# Editing an antibody Fv against a Saganbacteria nucleotidyltransferase domain protein

The target was a polymerase beta nucleotidyltransferase domain-containing protein from Saganbacteria.

Target sequence: MRSAMIADEKTIKNSIEFIKDKISPEKIYLFGSYAKGNPTAASDLDFLIIKTTTLPKHKRAWPLYSLDKSKKIGFPIGIDFIVYTPEEFNIQINEPNSLAGEVARTGKLLYERK

Starting Fv, numbered sequentially along each chain (H: marks heavy, L: light, and target residues have no prefix): VH: EVKLEESGGGLVQPGGSMKLSCAASGFKYGYPPIDWVRQSPEKGLEWVAEIYLEKDDGAIHYAESVKGRFTVSRDDSKSSVYLQMNSLRAEDTGIYYCSGLQQKYWGQGTLVTVSA VL: QVVLTQSPGIMSASPGEKVTITCSASSSVLLVYWFQQKPGTSPKLWIYSTDNLASGVPARFRGSGSGTSYSLTISRMEAEDAATYYCQQQSLSQHTFGGGTKLEIK

Co-folded model of the target and the binder:
């Protein structure tokens, strides 16, 4: 049975710290229904993470799907981690139907490395 | 170039109605959510409402102070957002701005005066 | 609903002075934004996502904070920095502003 609860700001904050600890990203965006303020209990938290890396896309998020995710985030919820390089984001941002385009319109920048 | 332009303000009696318009164009990555923010000497800046494009789930959010009295809508064919204000009160007096992309861009504002 | 309280409401600073404006939230928030407004103009986004300077904002400005306590700091006041500054929280479905801080040059 899936949780009937919507993630709160504490869960989002814990997710940011978890992502930073695991992969040291340049930026973290929230997107999807949580960023638009209309999540349901069935909604996943959706993060677009910007990280300089040579790894292929399907390997970039692997450390984030570790067994300790639930402990660190503190809330059993579906979370989608998508990792782009800065170059990929900057190229795709010009395509209005792309994920980067959606994030440019409705995403929320939660973290940017100094 | 991003351009936001409010119109429709003026003088209205308490209990009356008024509809504001915001023409919004020039957004590089598609049309973002548009917000209404008002300003008065007594309260400073006050967020009023936000509306998402229909293809971005069409979410609509209101400040508690205006729920039930104000309705925000959009006409995508005109690249415009509207604020229908009903049951107006003296405390609704202020300059009404539309803004876009999480208040990065602002229009010049339109004055609404609610006075007997 | 989250209430943001700015302090002080009004302050003066001499050129070269360090300025700190605070924004306290009634409950924990994720991010705080800052806006600068000069008389007769629309607000301008000044600091976004707590500590990122908007385009064109001088490097003497800094944003910081977390939880319920946030601040805007000017390392050395300049005459052009005289303005009203507003903090804002942008939660997932509600956005609230602080009451503003009017910063004057001595």

Every structure and binding effect here was predicted by computation, and none was measured.

## H:Y29H + L:Y48W

With H:Y29H + L:Y48W, predicted affinity fell. In CDR-H1, histidine kept the tyrosine's packing on the target's I93 and A104 and added hydrogen bonds involving the backbone. The framework tryptophan still lay against L109. Elsewhere, though, H:D57 stopped packing on K36, and L:D51 on K114. The extra hydrogen bonds did not buy a better design, and we kept the start as the incumbent, our best so far.

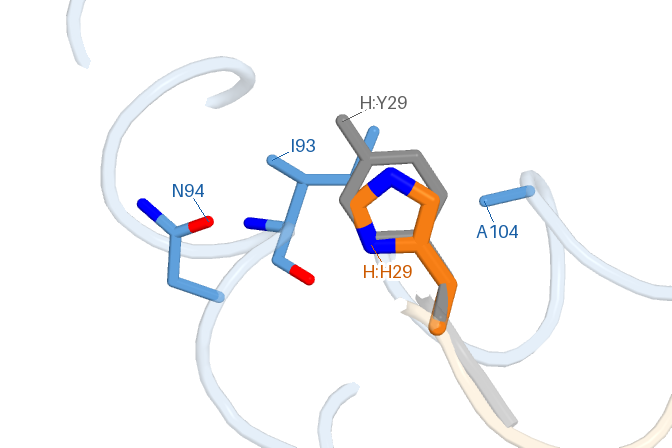
H:Y29H near I93, N94 and A104, with the old side chain gray, the new one orange and target residues blue. In every panel, a dashed line is a polar contact in that particular model; the discussion ignores those that don't recur across predictions.

## H:K55N + H:D56S

Predicted affinity fell sharply for H:K55N + H:D56S. Both sit in CDR-H2, where H:K55 had only grazed N97, while H:D56 had formed a salt bridge with R105 and rested on T106. The mutant could not be placed reliably on the target. Serine cannot supply the charge that paired with arginine, so I suspect that edit more.

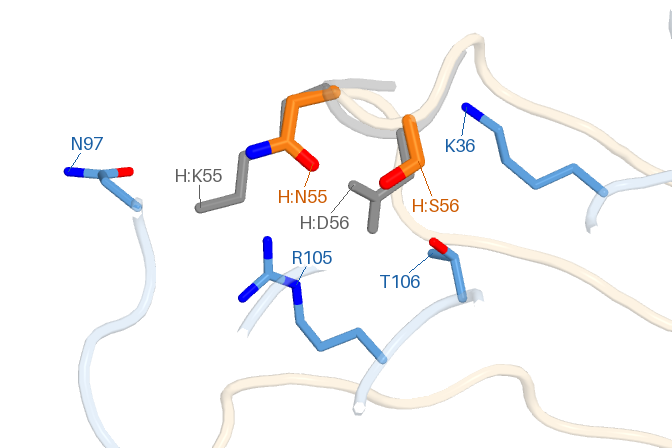
H:D56S and H:K55N with K36, N97, R105 and T106.

## H:Y29E + L:L92F

H:Y29E + L:L92F left predicted affinity about level. Glutamate gave up the tyrosine's hydrophobic packing on I93 and A104 and touched P96 instead. In CDR-L3, phenylalanine retained the leucine's contact with Y34 and backbone hydrogen bond to G37, and also reached I12. A loss on one chain may have cancelled a gain on the other. The incumbent stayed.

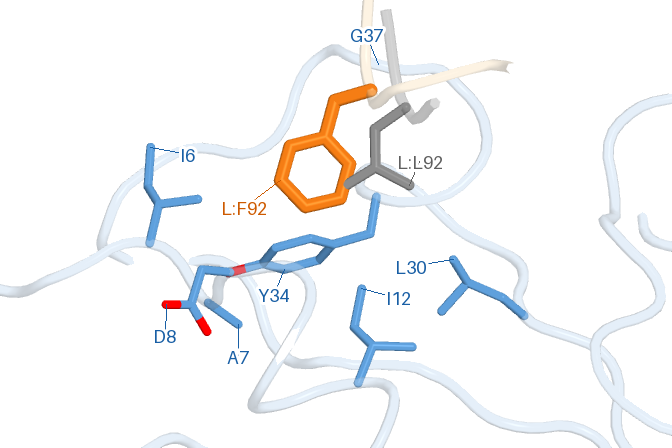
L:L92F among target residues including I12, Y34 and G37.

## H:D56G + L:S28K

The predicted effect of H:D56G + L:S28K was strongly negative, and no trustworthy complex emerged. Glycine removed the side chain that had met R105 and T106, and probably loosened CDR-H2. In CDR-L1, L:S28 had merely brushed E9. A lysine there might be expected to suit the acid, but it did not rescue this mutant.

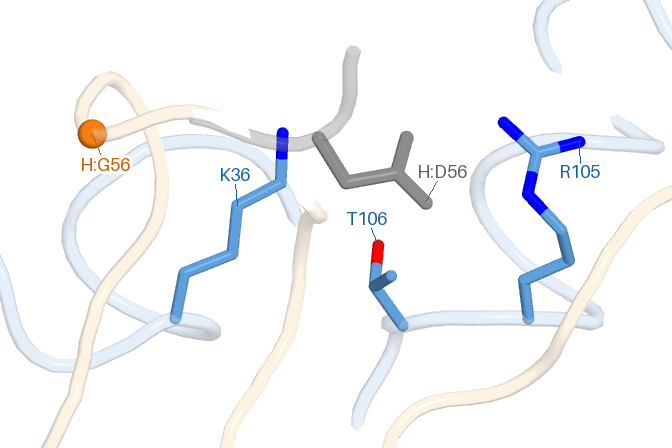
H:D56G laid onto the earlier design's pose, beside K36, R105 and T106.

## H:D56Q + H:Q102N

H:D56Q + H:Q102N also brought a large fall in predicted affinity. Glutamine can hydrogen-bond to R105, but it cannot form a salt bridge. In CDR-H3, H:Q102 had bonded to the backbone of G107, which the shorter asparagine might not reach. The binding geometry became uncertain, and either edit could have been responsible.

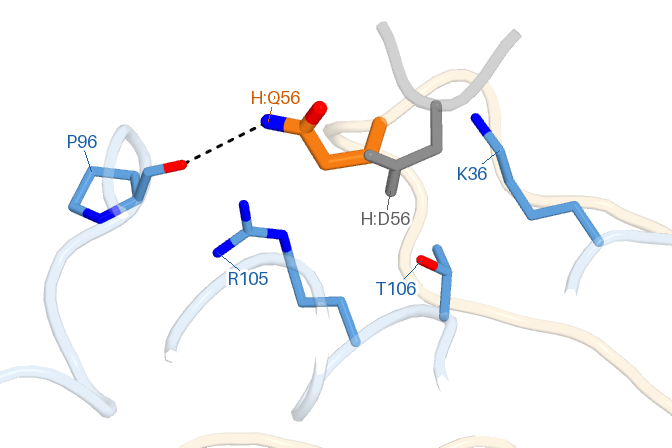
H:D56Q with K36, P96, R105 and T106.

## L:Y48F + L:L92F

For L:Y48F + L:L92F, predicted affinity rose. Without its hydroxyl, the framework ring still packed on L109. L:F92 again spanned I12 and Y34, although its backbone bond to G37 was absent in this model. H:D57 lost its packing on K36 here too, so that loss did not distinguish gains from setbacks.

Broader nonpolar contact from L:F92 is a plausible explanation, though it was never tested alone. Both edits went into the new incumbent.

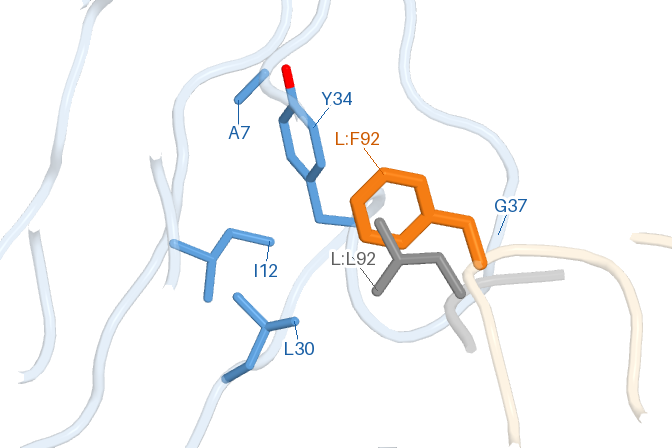
L:L92F among target residues including I12, Y34 and G37.

## H:G30L + L:L30Q

Predicted affinity fell steeply with H:G30L + L:L30Q, and the model settled on no reliable arrangement. L:L30, in CDR-L1, had lain along a target helix against E9, I12 and K13. Polar glutamine is probably a poorer cover for I12 and the nonpolar stems of its charged neighbors. Meanwhile, leucine in place of H:G30, which had skimmed R105, could have strained CDR-H1.

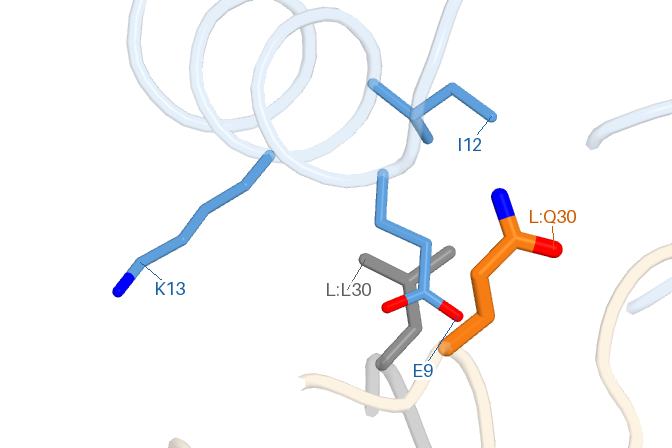
L:L30Q laid onto the earlier design's pose, against E9, I12 and K13.

## H:D56N + H:D57E

H:D56N + H:D57E had a strongly negative predicted effect. These adjacent CDR-H2 aspartates had formed salt bridges, H:D56 with R105 and H:D57 with K36. Asparagine kept the shape of the first without its charge, while glutamate kept the charge of the second at greater length. Even these modest changes left the complex poorly defined, suggesting that this basic patch is particular about its partners.

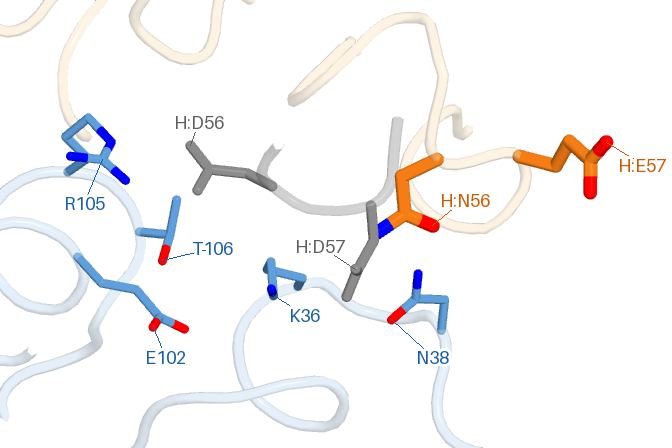
H:D56N and H:D57E laid onto the earlier design's pose, near K36, E102, R105 and T106.

## H:Y52V + L:D51E

A large fall in predicted affinity followed H:Y52V + L:D51E. The CDR-H2 tyrosine had packed against both K36 and T106, a span that short, branched valine would struggle to cover. In CDR-L2, glutamate preserved the charge that L:D51 had offered K114, but changed its reach. With no dependable structure for the mutant, we could not tell which mattered.

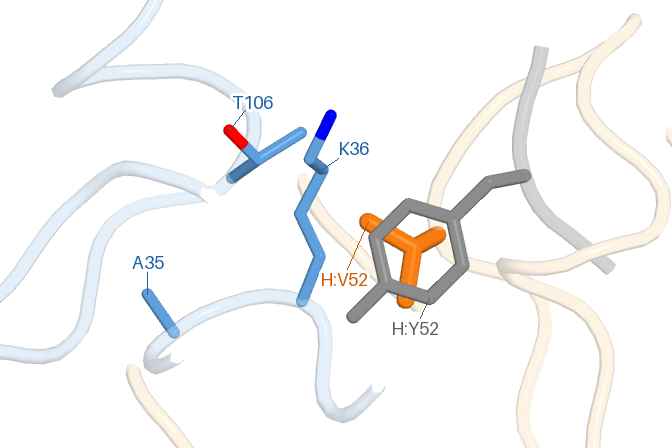
H:Y52V with A35, K36 and T106.

## H:Y52F + L:H95K

The predicted effect of H:Y52F + L:H95K was positive. Phenylalanine maintained the packing on K36 and T106, so the ring appeared sufficient without the hydroxyl. Around it, H:P32 gained contact with R105, H:P33 with T106, and H:D57 with K36. Neither histidine nor lysine at L:95, in CDR-L3, touched the target consistently.

The heavy-chain loops may have seated more snugly, though either edit could have contributed. This mutant became the incumbent.

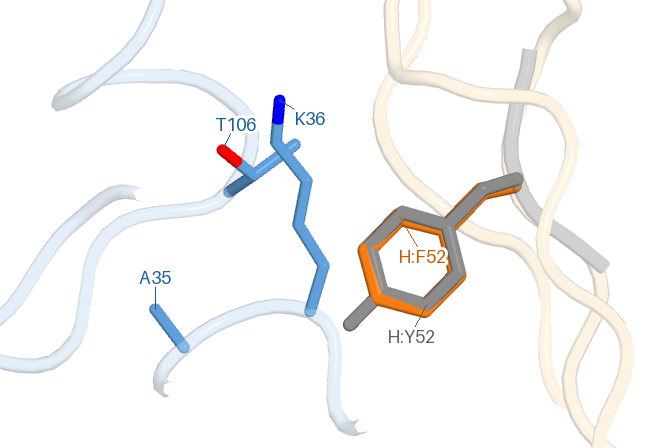
H:Y52F with A35, K36 and T106.

## H:K28P + L:V29L

H:K28P + L:V29L raised predicted affinity. Position H:28, in CDR-H1, had no lasting target contact before or after. In CDR-L1, the backbone hydrogen bond from L:V29 to K13 disappeared, and leucine only grazed E9. L:S49 gained packing on L109, while H:P32 lost R105 and L:L30 lost L110.

These contacts do not explain the gain, although proline may have stiffened its loop. We carried both edits forward.

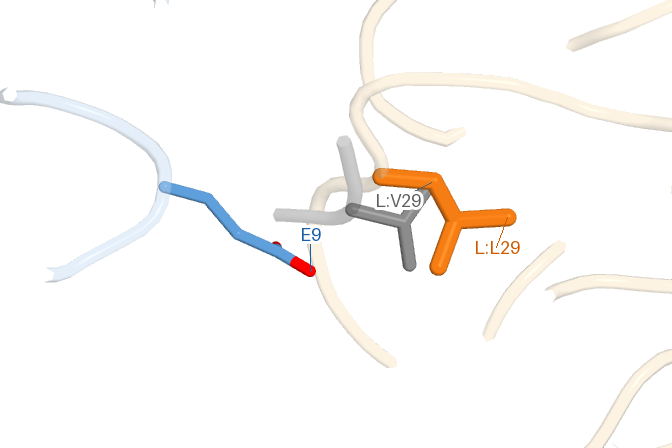
L:V29L beside E9.

## H:A59M + L:F92Y

With H:A59M + L:F92Y, predicted affinity fell a long way, and the Fv's placement became unreliable. The small CDR-H2 alanine had sat against N38, where methionine may have been too bulky. L:F92 had packed on I12 and Y34, with its backbone once more bonded to G37. Tyrosine would bring a hydroxyl to that hydrophobic contact, which is costly if buried without a partner.

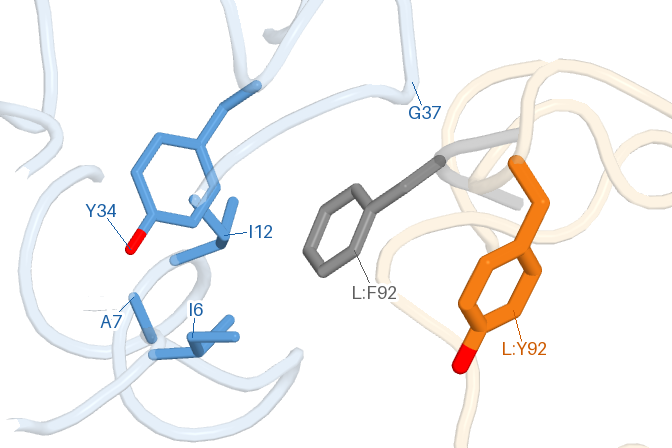
L:F92Y among target residues including I12, Y34 and G37.

## H:Y31N + L:S93N

Predicted affinity was essentially unchanged by H:Y31N + L:S93N, and so were the contacts. In CDR-H1, asparagine brushed R105 just as tyrosine had. In CDR-L3, asparagine took over the serine's packing on G37. Both positions seemed tolerant of these swaps, but neither edit was kept.

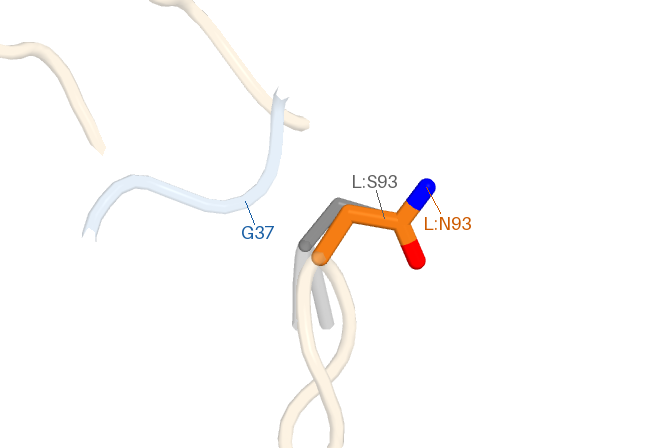
L:S93N beside G37.

## H:A59G + L:D51N

H:A59G + L:D51N produced a strongly negative predicted effect and no credible binding mode. Glycine removed the methyl group next to N38, and asparagine removed the charge that had paired with K114. Both a larger and a smaller residue had now fared badly at H:59, as had both replacements of L:D51. Each had a companion edit, so a preference for the original residues remained an inference.

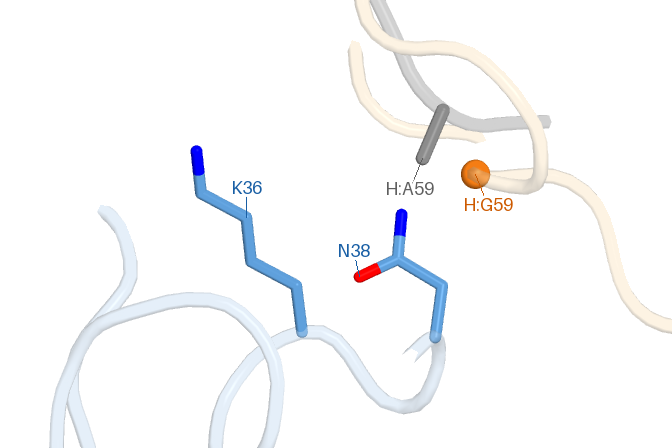
H:A59G with K36 and N38.

## H:D56E + L:S28K

Predicted affinity fell with H:D56E + L:S28K, though less severely than in the other H:56 mutants. Glutamate kept the R105 salt bridge and T106 packing, and also packed and paired with K36. However, it came close to the like-charged E102, and H:D57 lost its packing on K36. L:K28 only skimmed E9, as serine had.

This complex held together with L:S28K present, which pointed toward glycine as the problem in the earlier pairing. Negative charge at H:56 seemed to preserve the binding mode, while extra length may have brought repulsion.

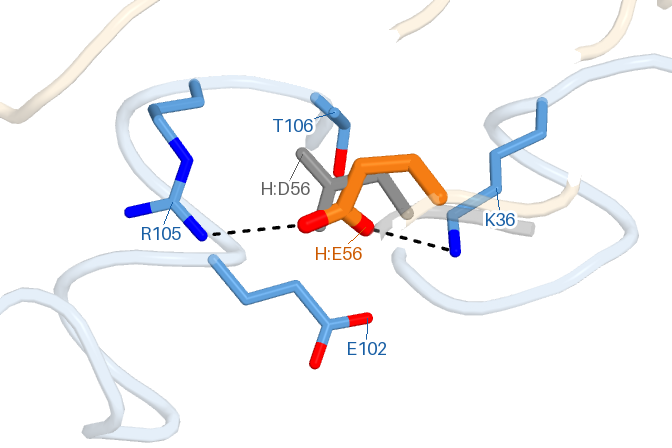
H:D56E with K36, E102, R105 and T106.

## H:P33N + L:S91T

For H:P33N + L:S91T, the predicted effect was negative. The CDR-H1 proline had packed on T106, whereas asparagine made only glancing contact with R105, and H:D57 again stopped packing on K36. In CDR-L3, serine had lightly touched E9 and K108, and threonine brushed only E9. Losing proline's compact, rigid ring seemed the likelier cost.

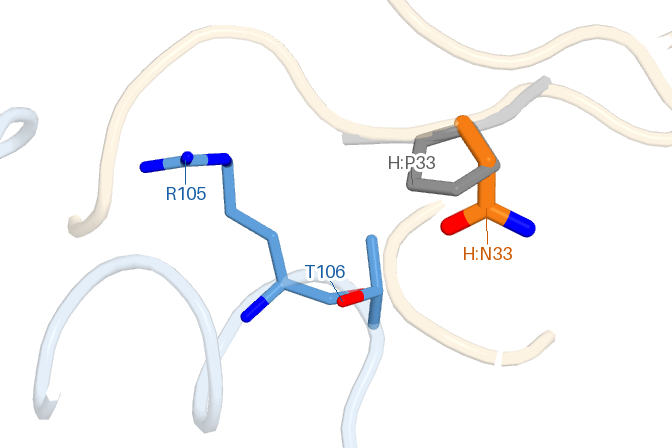
H:P33N with R105 and T106.

## L:L31H + L:S49K

L:L31H + L:S49K sent predicted affinity far down, leaving the complex without a convincing structure. Both original residues had met the same target strand. L:L31, in CDR-L1, had packed on L110, while L:S49, in CDR-L2, had packed on L109 and hydrogen-bonded to its backbone. Histidine is a more polar partner for leucine, and a long, charged lysine probably could not reproduce serine's close approach.

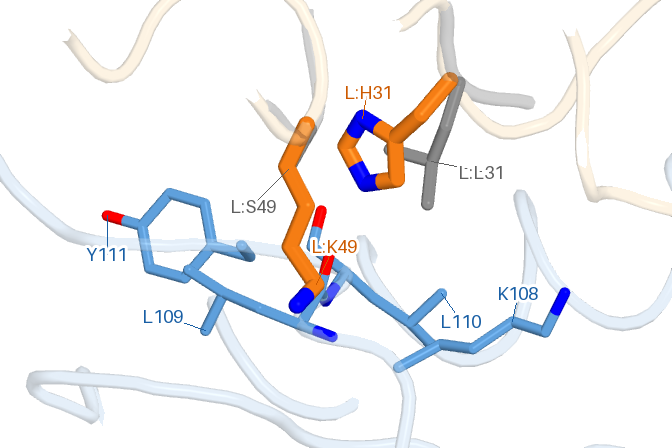
L:S49K and L:L31H laid onto the earlier design's pose, along K108, L109, L110 and Y111.

## The resulting design and the target's preferences

The best design was the incumbent carrying H:K28P + H:Y52F + L:V29L + L:Y48F + L:L92F + L:H95K. Its predicted affinity was far above that of the start, and its interface was modelled with confidence.

Final sequence: VH: EVKLEESGGGLVQPGGSMKLSCAASGFPYGYPPIDWVRQSPEKGLEWVAEIFLEKDDGAIHYAESVKGRFTVSRDDSKSSVYLQMNSLRAEDTGIYYCSGLQQKYWGQGTLVTVSA VL: QVVLTQSPGIMSASPGEKVTITCSASSSLLLVYWFQQKPGTSPKLWIFSTDNLASGVPARFRGSGSGTSYSLTISRMEAEDAATYYCQQQSFSQKTFGGGTKLEIK

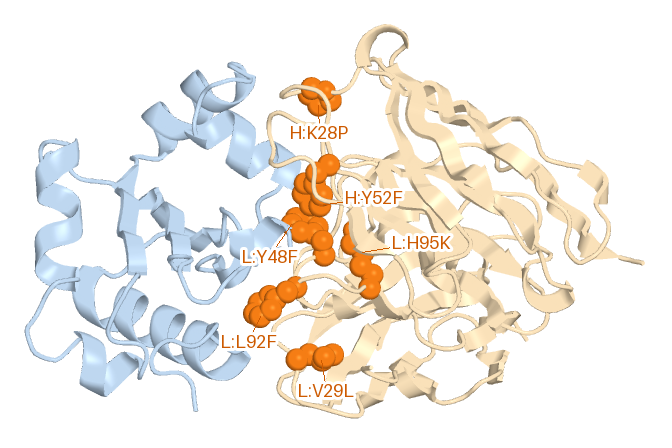
The whole final complex, with the target pale blue, the binder pale orange and side chains that differ from the start as orange spheres.

So what did this target want? Edits came in pairs, so preferences at single positions are inferences. The predictions favored short acids facing its basic residues: H:D56 at R105, H:D57 at K36 and L:D51 at K114. The evidence was strongest at H:56, where every neutral replacement accompanied a large predicted loss.

They also favored aromatic rings at H:F52, against K36 and T106, and at L:F92, against I12 and Y34, with H:Y29 covering I93 and A104. Leucines suited L:30, on the helix bearing I12, and L:31, on L110. Compact residues suited the close approaches of H:P33 to T106, H:A59 to N38 and L:S49 to L109. Hydrogen bonds to the target's backbone, from H:H61 to K36 and H:Q102 to G107, were present in both the starting and final models.

The predictions argued against neutralizing or lengthening the aspartates, shrinking H:52 to valine, resizing H:A59, and putting polar groups on the hydrophobic contacts at L:30, L:31 and L:92.